# Mutating a minibinder against GTP cyclohydrolase 1

The target is GTP cyclohydrolase 1 from an unclassified member of Candidatus Eisenbacteria.

Target sequence: MPSSAPFPRGRLWGRPRRRPASEVHVSSQPRGRDRGAVERAVAELIRGLGLDPSRDPELAQTPSRVADLYLEVFSGLEPDSEPDLVTFPHSGSDDLVAVRDLPFHSLCVHHFIPFFGRAHLVYVPGERIIGVSGVARLVDHYARRPQLQERMTAQIADHVEKLLRPRGVAVLLEARHLCMEMRGVRRFGRVETRVVRGALRDTPWTELWSGGRRKAGR

Starting binder: RTIDEDFRELYQELLEFYQNLQKYYKKQGFGKDDFRIFELLYEEAKATIAAFFFKRTGKKFKFN

Computed backbone of the complex, before any changes:
């Protein structure tokens, strides 16, 4: 059952009773990222754990190192990070274009714990097409953010629709989430998420993913 | 399966994934800055595996 992959139990914890949004001030969202704010936040995290970066030489540079790390691995958050993708006019038939097995690696919003796997894109060209390297850059752009697999799947589909104006688009992500391994859940399998739009909505699932392991083998 | 075998399998899958990722993105013309980011992500995932293994077993995870 390709569309029913289980979600981590963190989904149930993701809806605690929260203060109303009007009580949470997002008073400054600087254009671009604020390295200093990240560094200070990490120092405060360490202090909240009962440690003191100013008194432990092994922790003295940790706030700076963690800030640098996150700014790099979350580079998809930069305002000017959107890739400048080369597209080509489409003059061919209604053939499906499929780009499969694109590796991706991201960090989950819940605890910044890694998940990694494969992305697959299938579309029916409209006005424009894009090369495999462009699809890879697009996937990577959304992977370099704190992510939810479902959200990432939709963001890729949205971007493809705007960029290529296809007659139909389908995006499948499949990944292992290290947080599931941490919880002692030794379930075989990967989490799959899908978005299917336009002309591909009526295409049989097996036809969309015929190159994948989940195909019936026919 | 033991906990040790589960974590070994997970690490082997991560290692193979990363090796394939490097080959794939080299073919697609990704540059040095992108590979630095991929290496940072790989090291973060390794550190996560090692930390969870230690919390579950009290032992240091051996990557090699």
């Amino acid at each position: 059952m390709p569309s029913s992959a289980p979600f981590p139990r963190g989904r149930l914890w993701g809806r605690p009773r929260r203060r109303p949004a009007s009580e949470v001030h997002v008073s400054s969202q600087p254009r671009g990222r604020d390295r200093g704010a990240v560094e200070r936040a990490v120092a405060e995290l360490i202090r909240g754990l009962g440690l003191d970066p100013s008194r432990d030489p092994e922790l003295a540079q940790t706030p700076s190192r963690v800030a640098d790390l996150y700014l790099e691995v979350f580079s998809g958050l930069e305002p000017d990070s959107e890739p400048d993708l080369v597209t080509f006019p489409h003059s061919g038939s209604d053939d499906l274009v499929a780009v499969r097995d694109l590796p991706f690696h991201s960090l989950c919003v819940h605890h910044f714990i890694p998940f990694f796997g494969r992305a697959h894109l299938v579309y029916v060209p409209g006005e424009r097409i894009i090369g495999v390297s462009g699809v890879a850059r697009l996937v990577d752009h959304y992977a370099r953010r704190p992510q939810l697999q479902e959200r990432m799947t939709a963001q890729i589909a949205d971007h493809v629709e705007k960029l290529l104006r296809p007659r139909g688009v389908a995006v499948l992500l499949e990944a292992r989430h290290l947080c599931m391994e941490m919880r002692g859940v030794r379930r075989f399998g990967r989490v799959e998420t899908r978005v299917v739009r336009g002309a591909l909505r009526d295409t049989p699932w097996t036809e969309l993913w015929s190159g994948g392991r989940r195909k019936a083998g026919r | 399966r033991t906990i040790d075998e589960d974590f070994r399998e997970l690490y082997q899958e991560l290692l193979e994934f990363y090796q394939n990722l490097q080959k794939y993105y080299k073919k697609q013309g990704f540059g040095k800055d992108d590979f630095r980011i991929f290496e940072l992500l790989y090291e973060e995932a390794k550190a996560t595996i090692a930390a969870f293994f230690f919390k579950r077993t009290g032992k240091k995870f051996k990557f090699n």

Every structure and binding change here is predicted by a computational model, not measured.

## Trial 1: D6Q/I37Y

The binder's D6, in helix 1, has no steady contact with the target, while I37, in helix 2, rests against target E72 and R144. With D6Q/I37Y, the binder is predicted to hold the target more loosely, so the start remains the working design.

Q6 reaches target V185, and Y37 keeps R144 but trades E72 for V73. Either mutation could be responsible for the loss.

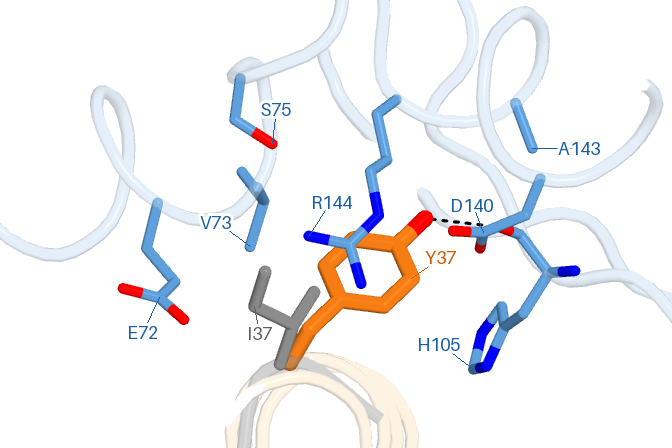
I37Y near target E72, V73 and R144, with the old side chain in gray, the new one in orange and target residues in blue. In every panel, a dashed line is a polar contact in that particular model; the discussion ignores those that don't recur across predictions.

## Trial 2: L14F

L14, in the binder's first helix, sits against target F116. If it becomes phenylalanine, affinity will probably fall sharply, and the mutation is dropped.

The variant cannot be placed on the target with confidence. One plausible reading is that a rigid ring is too bulky for the space leucine fills.

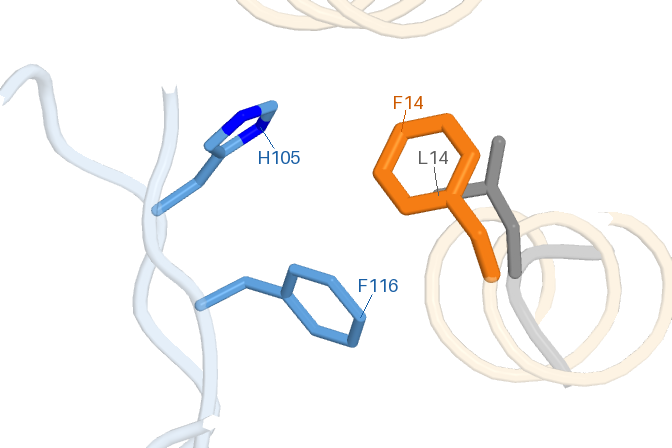
L14F beside target H105 and F116.

## Trial 3: F38L/L41F

In helix 2, binder F38 touches target D140, and L41 lies against V73, H105 and L107. The F38L/L41F variant is predicted to be a far stronger binder, and it becomes the working design.

L38 only grazes target H105. F41 keeps H105 and L107 and exchanges V73 for P114 and F116, while binder Y25 gains a hydrogen bond to target R144. The new ring may fill this largely nonpolar pocket well, or removing the old ring may make room for Y25. The pair shares the credit.

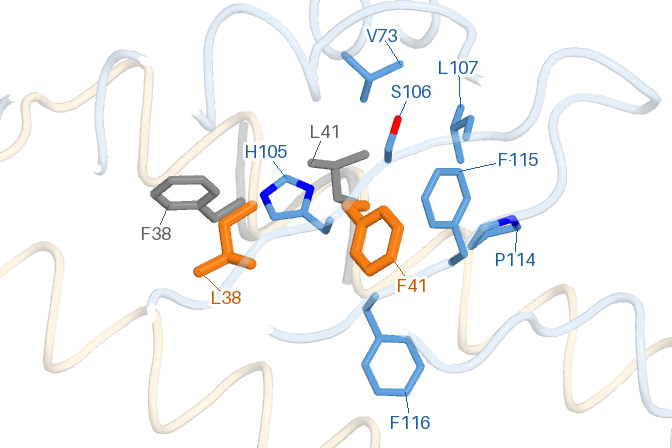
F38L and L41F with target H105, L107, P114 and F116.

## Trial 4: D6Q

Binder D6 now brushes target R186. On its own, D6Q leaves the binder less potent in the model, so aspartate stays.

Q6 makes the same glancing contact, which does little to explain the loss.

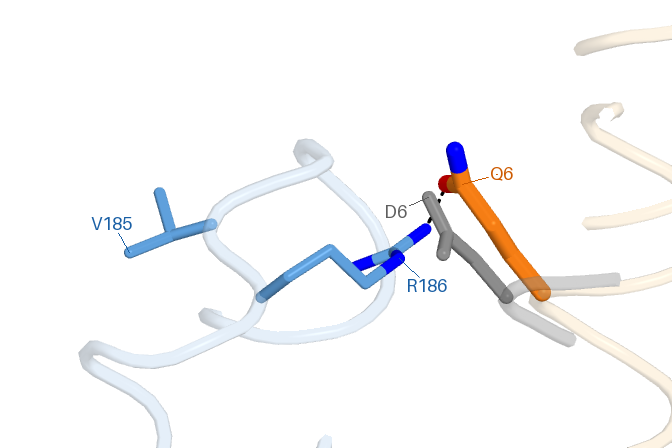
D6Q near target V185 and R186.

## Trial 5: I37V/F52M

Both mutations fall in helix 2, where I37 meets target E72, V73 and R144, and F52 meets I113. Checked in silico, I37V/F52M looks like a downgrade and is set aside.

V37 keeps the same partners, and M52 shifts to target L178. A shorter branch may pack less snugly, or flexible methionine may be a poor substitute for the ring.

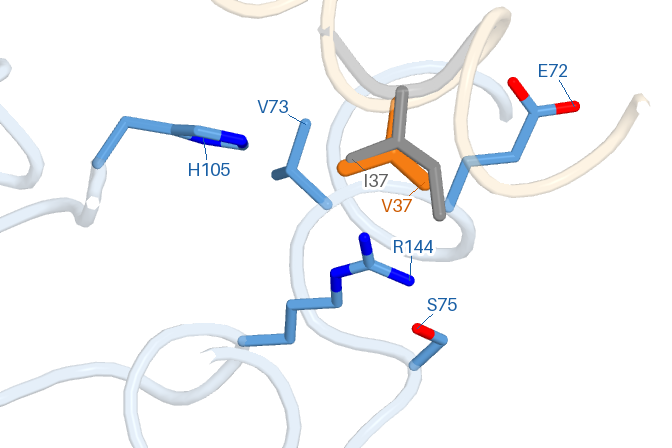
I37V among target E72, V73 and R144.

## Trial 6: D33R

Binder D33, early in helix 2, has no lasting contact with the target. The computed verdict on D33R is improved binding, and it joins the working design.

The arginine forms salt bridges with target E72 and E78. The gain likely comes from replacing a negative charge near this acidic patch with a positive one on a side chain long enough to reach it.

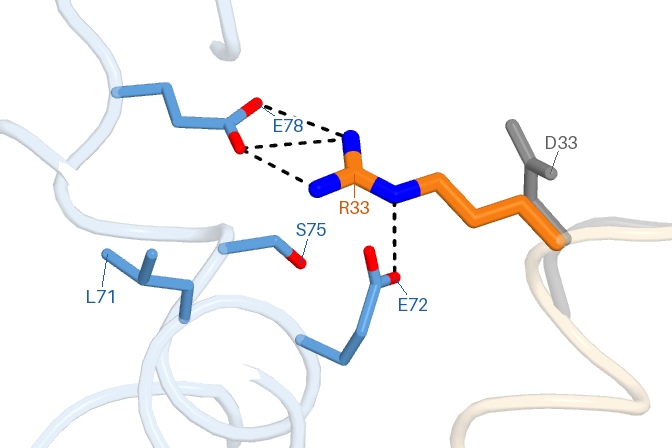
D33R with target L71, E72, S75 and E78.

## Trial 7: E44K/I49V

Further along helix 2, E44 leans on target L69 and I49 on target L178. With E44K/I49V, the binder is expected to bind much like the working design, which stays as it is.

K44 touches target P114 and hydrogen-bonds to the backbone of F112, while V49 has no steady partner. These changes may cancel, or each may matter little.

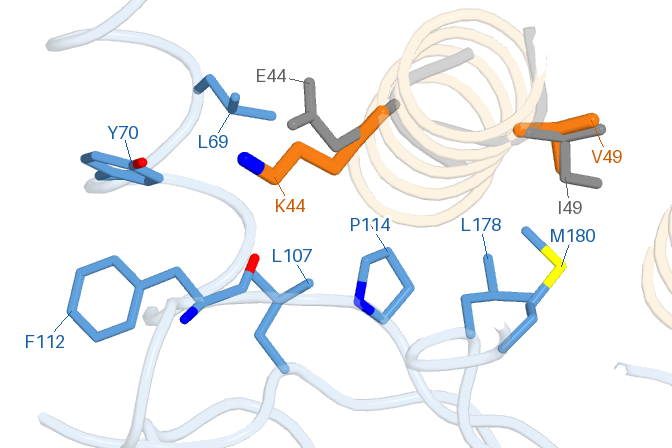
E44K and I49V with target L69, F112, P114 and L178.

## Trial 8: L10V/F17W

In helix 1, L10 contacts target L178 and E181, and F17 nestles among P103, F104, H105 and F116. Given L10V/F17W, predicted affinity decreases, and neither mutation is kept.

W17 retains those neighbors and adds a hydrogen bond to the backbone of target F104. V10 touches target F188 instead of L178 and E181. The lost packing may outweigh the new bond, though tryptophan's bulk could also carry a cost.

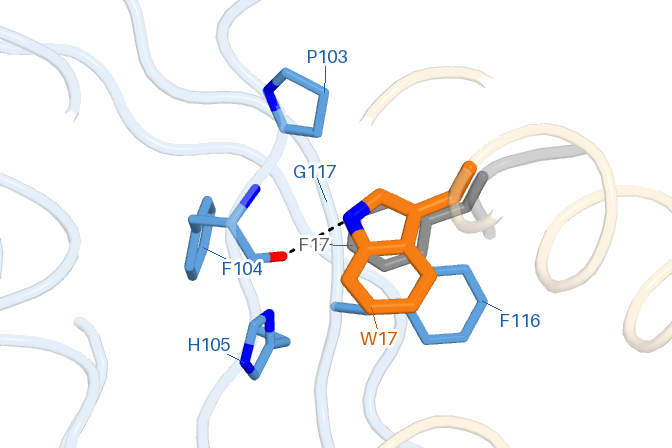
F17W among target P103, F104, H105 and F116.

## Trial 9: E13K/F41Y

Binder E13 forms salt bridges with target R176 and R190, while F41 occupies the pocket lined by H105, L107, P114 and F116. The E13K/F41Y variant is modelled as a far weaker binder and is discarded.

No reliable bound arrangement emerges. Lysine would presumably turn attraction to the arginines into repulsion, and tyrosine might bury a hydroxyl without a partner. The two effects cannot be separated here.

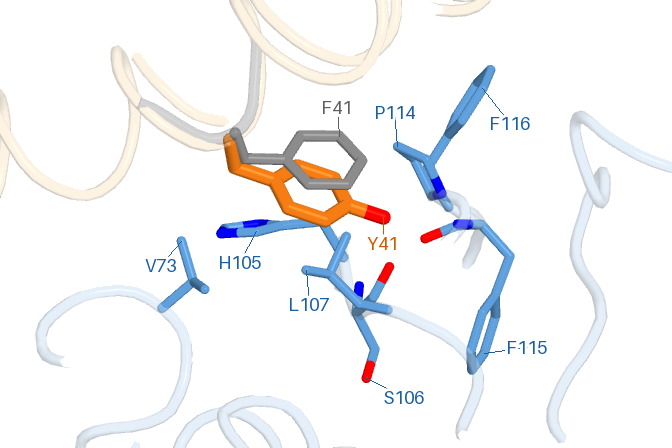
F41Y, laid onto the working design's pose, with target H105, L107, P114 and F116.

## Trial 10: L21S/Y24F

In helix 1, L21 touches target P103, and Y24 lies against L102 and A136. L21S/Y24F makes the binder more potent in the prediction, and both mutations enter the working design.

S21 still touches P103, while F24 adds target P103 and V132 to its contacts. Binder Q28 also regains a hydrogen bond to the backbone of target S133, present in the starting design. Shedding the hydroxyl may suit this nonpolar patch, and the small serine may let the helix settle closer.

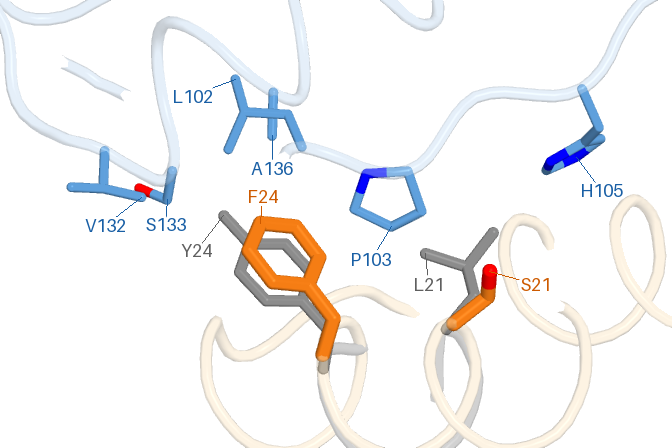
L21S and Y24F with target L102, P103, V132 and A136.

## Trial 11: D6Y

Binder D6 still only skims target R186. Tested in silico, D6Y looks like a wash and is not adopted.

Y6 lies against target E181 and R186 and hydrogen-bonds to E181. These contacts may be too exposed to water to add much.

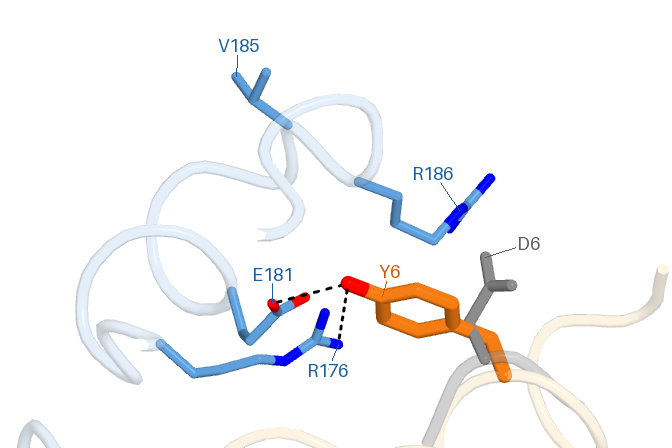
D6Y near target E181 and R186.

## Trial 12: K55H

K55, late in helix 2, makes only faint contact with target M182. The model's verdict on K55H is essentially unchanged binding, so lysine remains.

H55 has no steady partner, suggesting that this position contributes little to the interface.

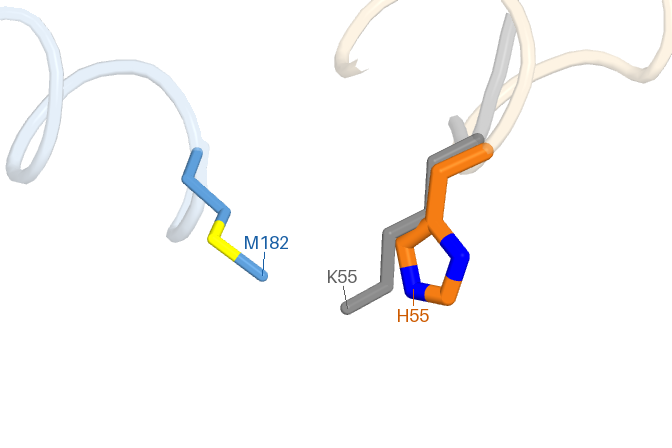
K55H near target M182.

## Trial 13: F24Y/F41W

Binder F24 covers target L102, P103, V132 and A136, and F41 meets H105, S106, L107, P114 and F116. With F24Y/F41W, predicted binding is about as tight as before, and the working design stands.

Y24 loses V132. W41 keeps all its neighbors and hydrogen-bonds to the backbone of target S106. The pocket appears to accept a larger ring, although a gain there could mask a loss at position 24.

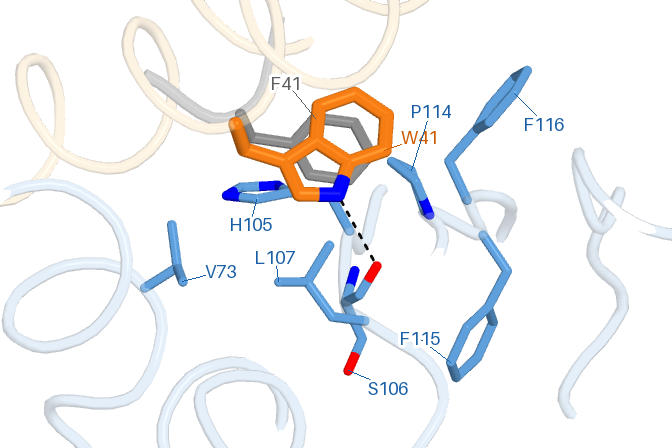
F41W among target H105, S106, L107, P114 and F116.

## Trial 14: D6Q/F52L

Binder D6 grazes target R186, and F52 now rests on M182. After D6Q/F52L, affinity is expected to stay roughly put, and neither is carried forward.

Q6 has no steady contact, while L52 still meets M182, so leucine may serve as well as a ring there. The contacts do not explain why D6Q costs binding in trial 4 and this pair does not.

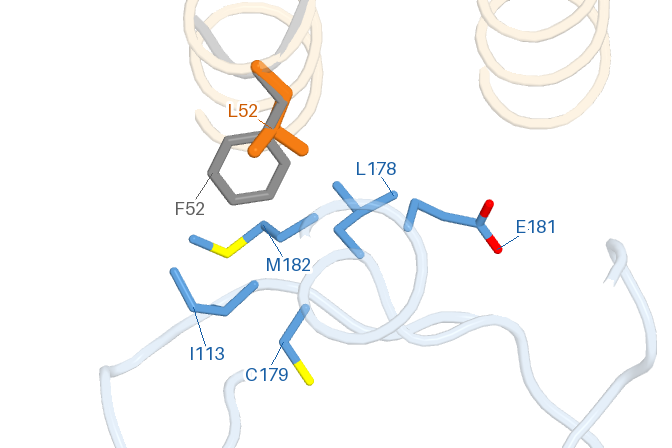
F52L with target I113, L178 and M182.

## Trial 15: D6L/F41I

Binder D6 lies just within reach of target R186, and F41 fills the pocket around H105 and P114. The D6L/F41I variant is computed to bind about as well as the working design, which is retained.

L6 touches target R187. I41 holds H105, L107 and P114 and picks up V73, but gives up S106 and F116. An aromatic ring thus seems dispensable at position 41, at least alongside L6.

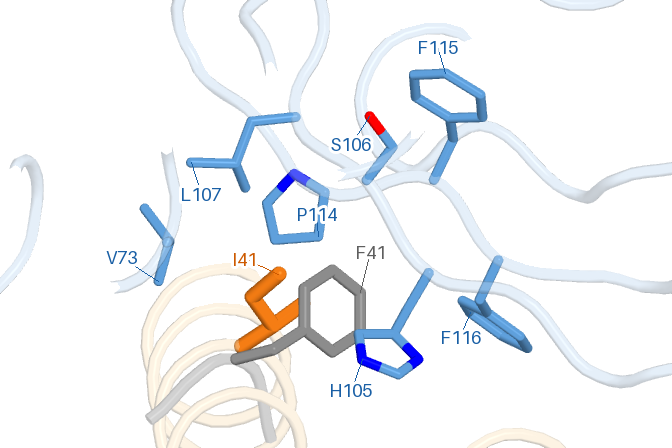
F41I among target V73, H105, L107 and P114.

## Trial 16: Q28L

At the end of helix 1, Q28 rests on target S133 and hydrogen-bonds to its backbone, while its own backbone bonds to target R137. Q28L renders the binder neither more nor less potent in the model, so glutamine stays.

L28 keeps the packing against S133 without either bond. Those bonds may offer little advantage over bonding to water.

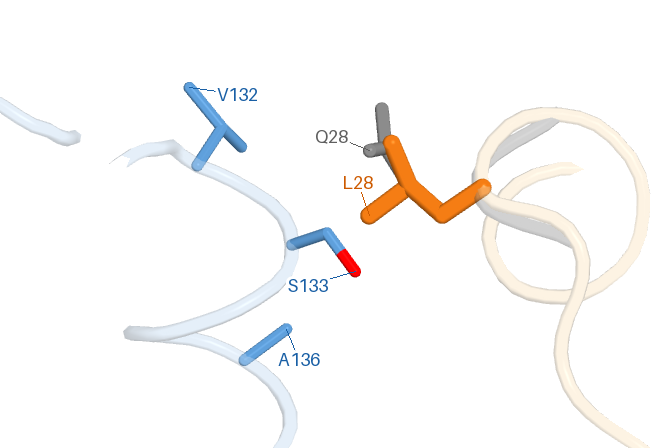
Q28L beside target V132, S133 and A136.

## Trial 17: D6L/R33K

Binder D6 brushes target R186. Binder R33 bridges to target E72 and E78, but also sits near the like charge of the target's own R33. In silico, D6L/R33K looks like a draw, leaving the working design unchanged.

L6 finds no steady partner, and K33 scarcely reaches E72. However, binder R36 gains a salt bridge to E72, which may compensate.

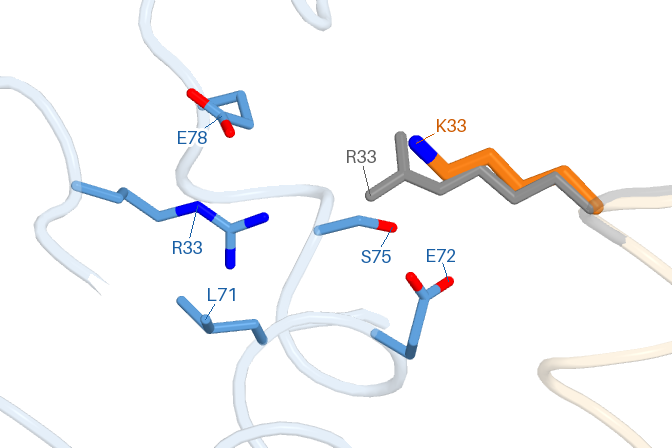
Binder R33K with target E72, S75, E78 and the target's own R33.

## Trial 18: Q28E/R33K

Binder Q28 hydrogen-bonds with target S133 and R137, and binder R33 pairs with E72 and E78. The predicted verdict on Q28E/R33K is little change in binding, and the pair is not kept.

E28 keeps the S133 packing and the backbone bond to R137, but loses the bond to S133. K33 only skims target E72 and S75. Together with trial 17, this suggests that having a positive rather than negative charge at position 33 matters more than the exact salt bridges.

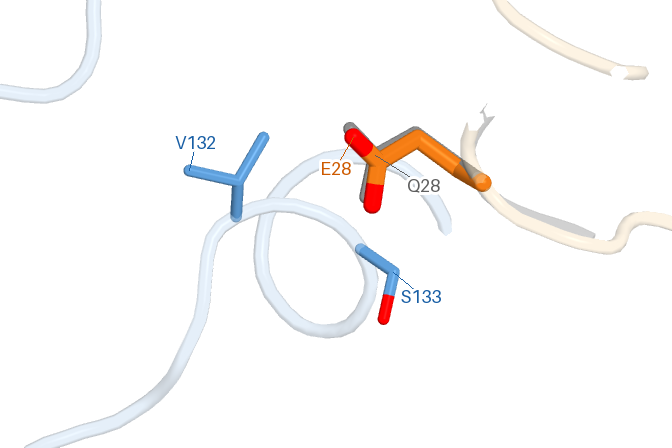
Q28E beside target V132 and S133.

## The final design: L21S/Y24F/D33R/F38L/L41F

The best design overall is the one reached in trial 10, which also carries the mutations from trials 3 and 6. It is predicted to bind far better than the start, with a confidently modelled interface.

Final binder: RTIDEDFRELYQELLEFYQNSQKFYKKQGFGKRDFRILELFYEEAKATIAAFFFKRTGKKFKFN

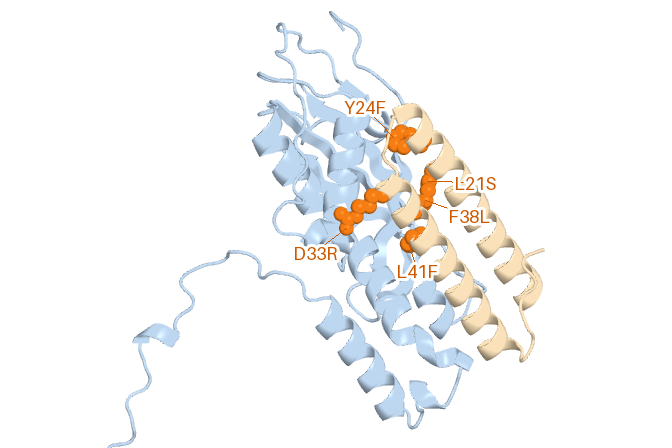
The final complex, with the target in pale blue, the binder in pale orange and side chains that differ from the start as orange spheres.

## What this target wants from a binder

The predictions favor a largely nonpolar face spanning both binder helices. On helix 1, L10 meets target L178, L14 and F17 gather around F116, and F24 covers the patch around L102 and V132, favored together with a small serine at 21. On helix 2, the largest gain comes from leucine at 38 paired with phenylalanine at 41, which sits among target H105, L107 and P114. Tryptophan and isoleucine also appear acceptable at 41, though each is tested only alongside another mutation.

Around that face, the predictions favor complementary charges: a positive side chain at binder position 33 near target E72 and E78, and probably an acidic one at 13 facing R176. Binder Y25 and D34 supply polar partners for target R144. Positions 28 and 55 tolerate the replacements tried, and extra contacts from position 6 bring no predicted gain.

The changes most worth avoiding are L14F and the E13K/F41Y pair. Predicted binding also falls with L10V/F17W, I37V/F52M, D6Q/I37Y and D6Q alone, which argues for keeping the binder's D6, L10, F17 and I37.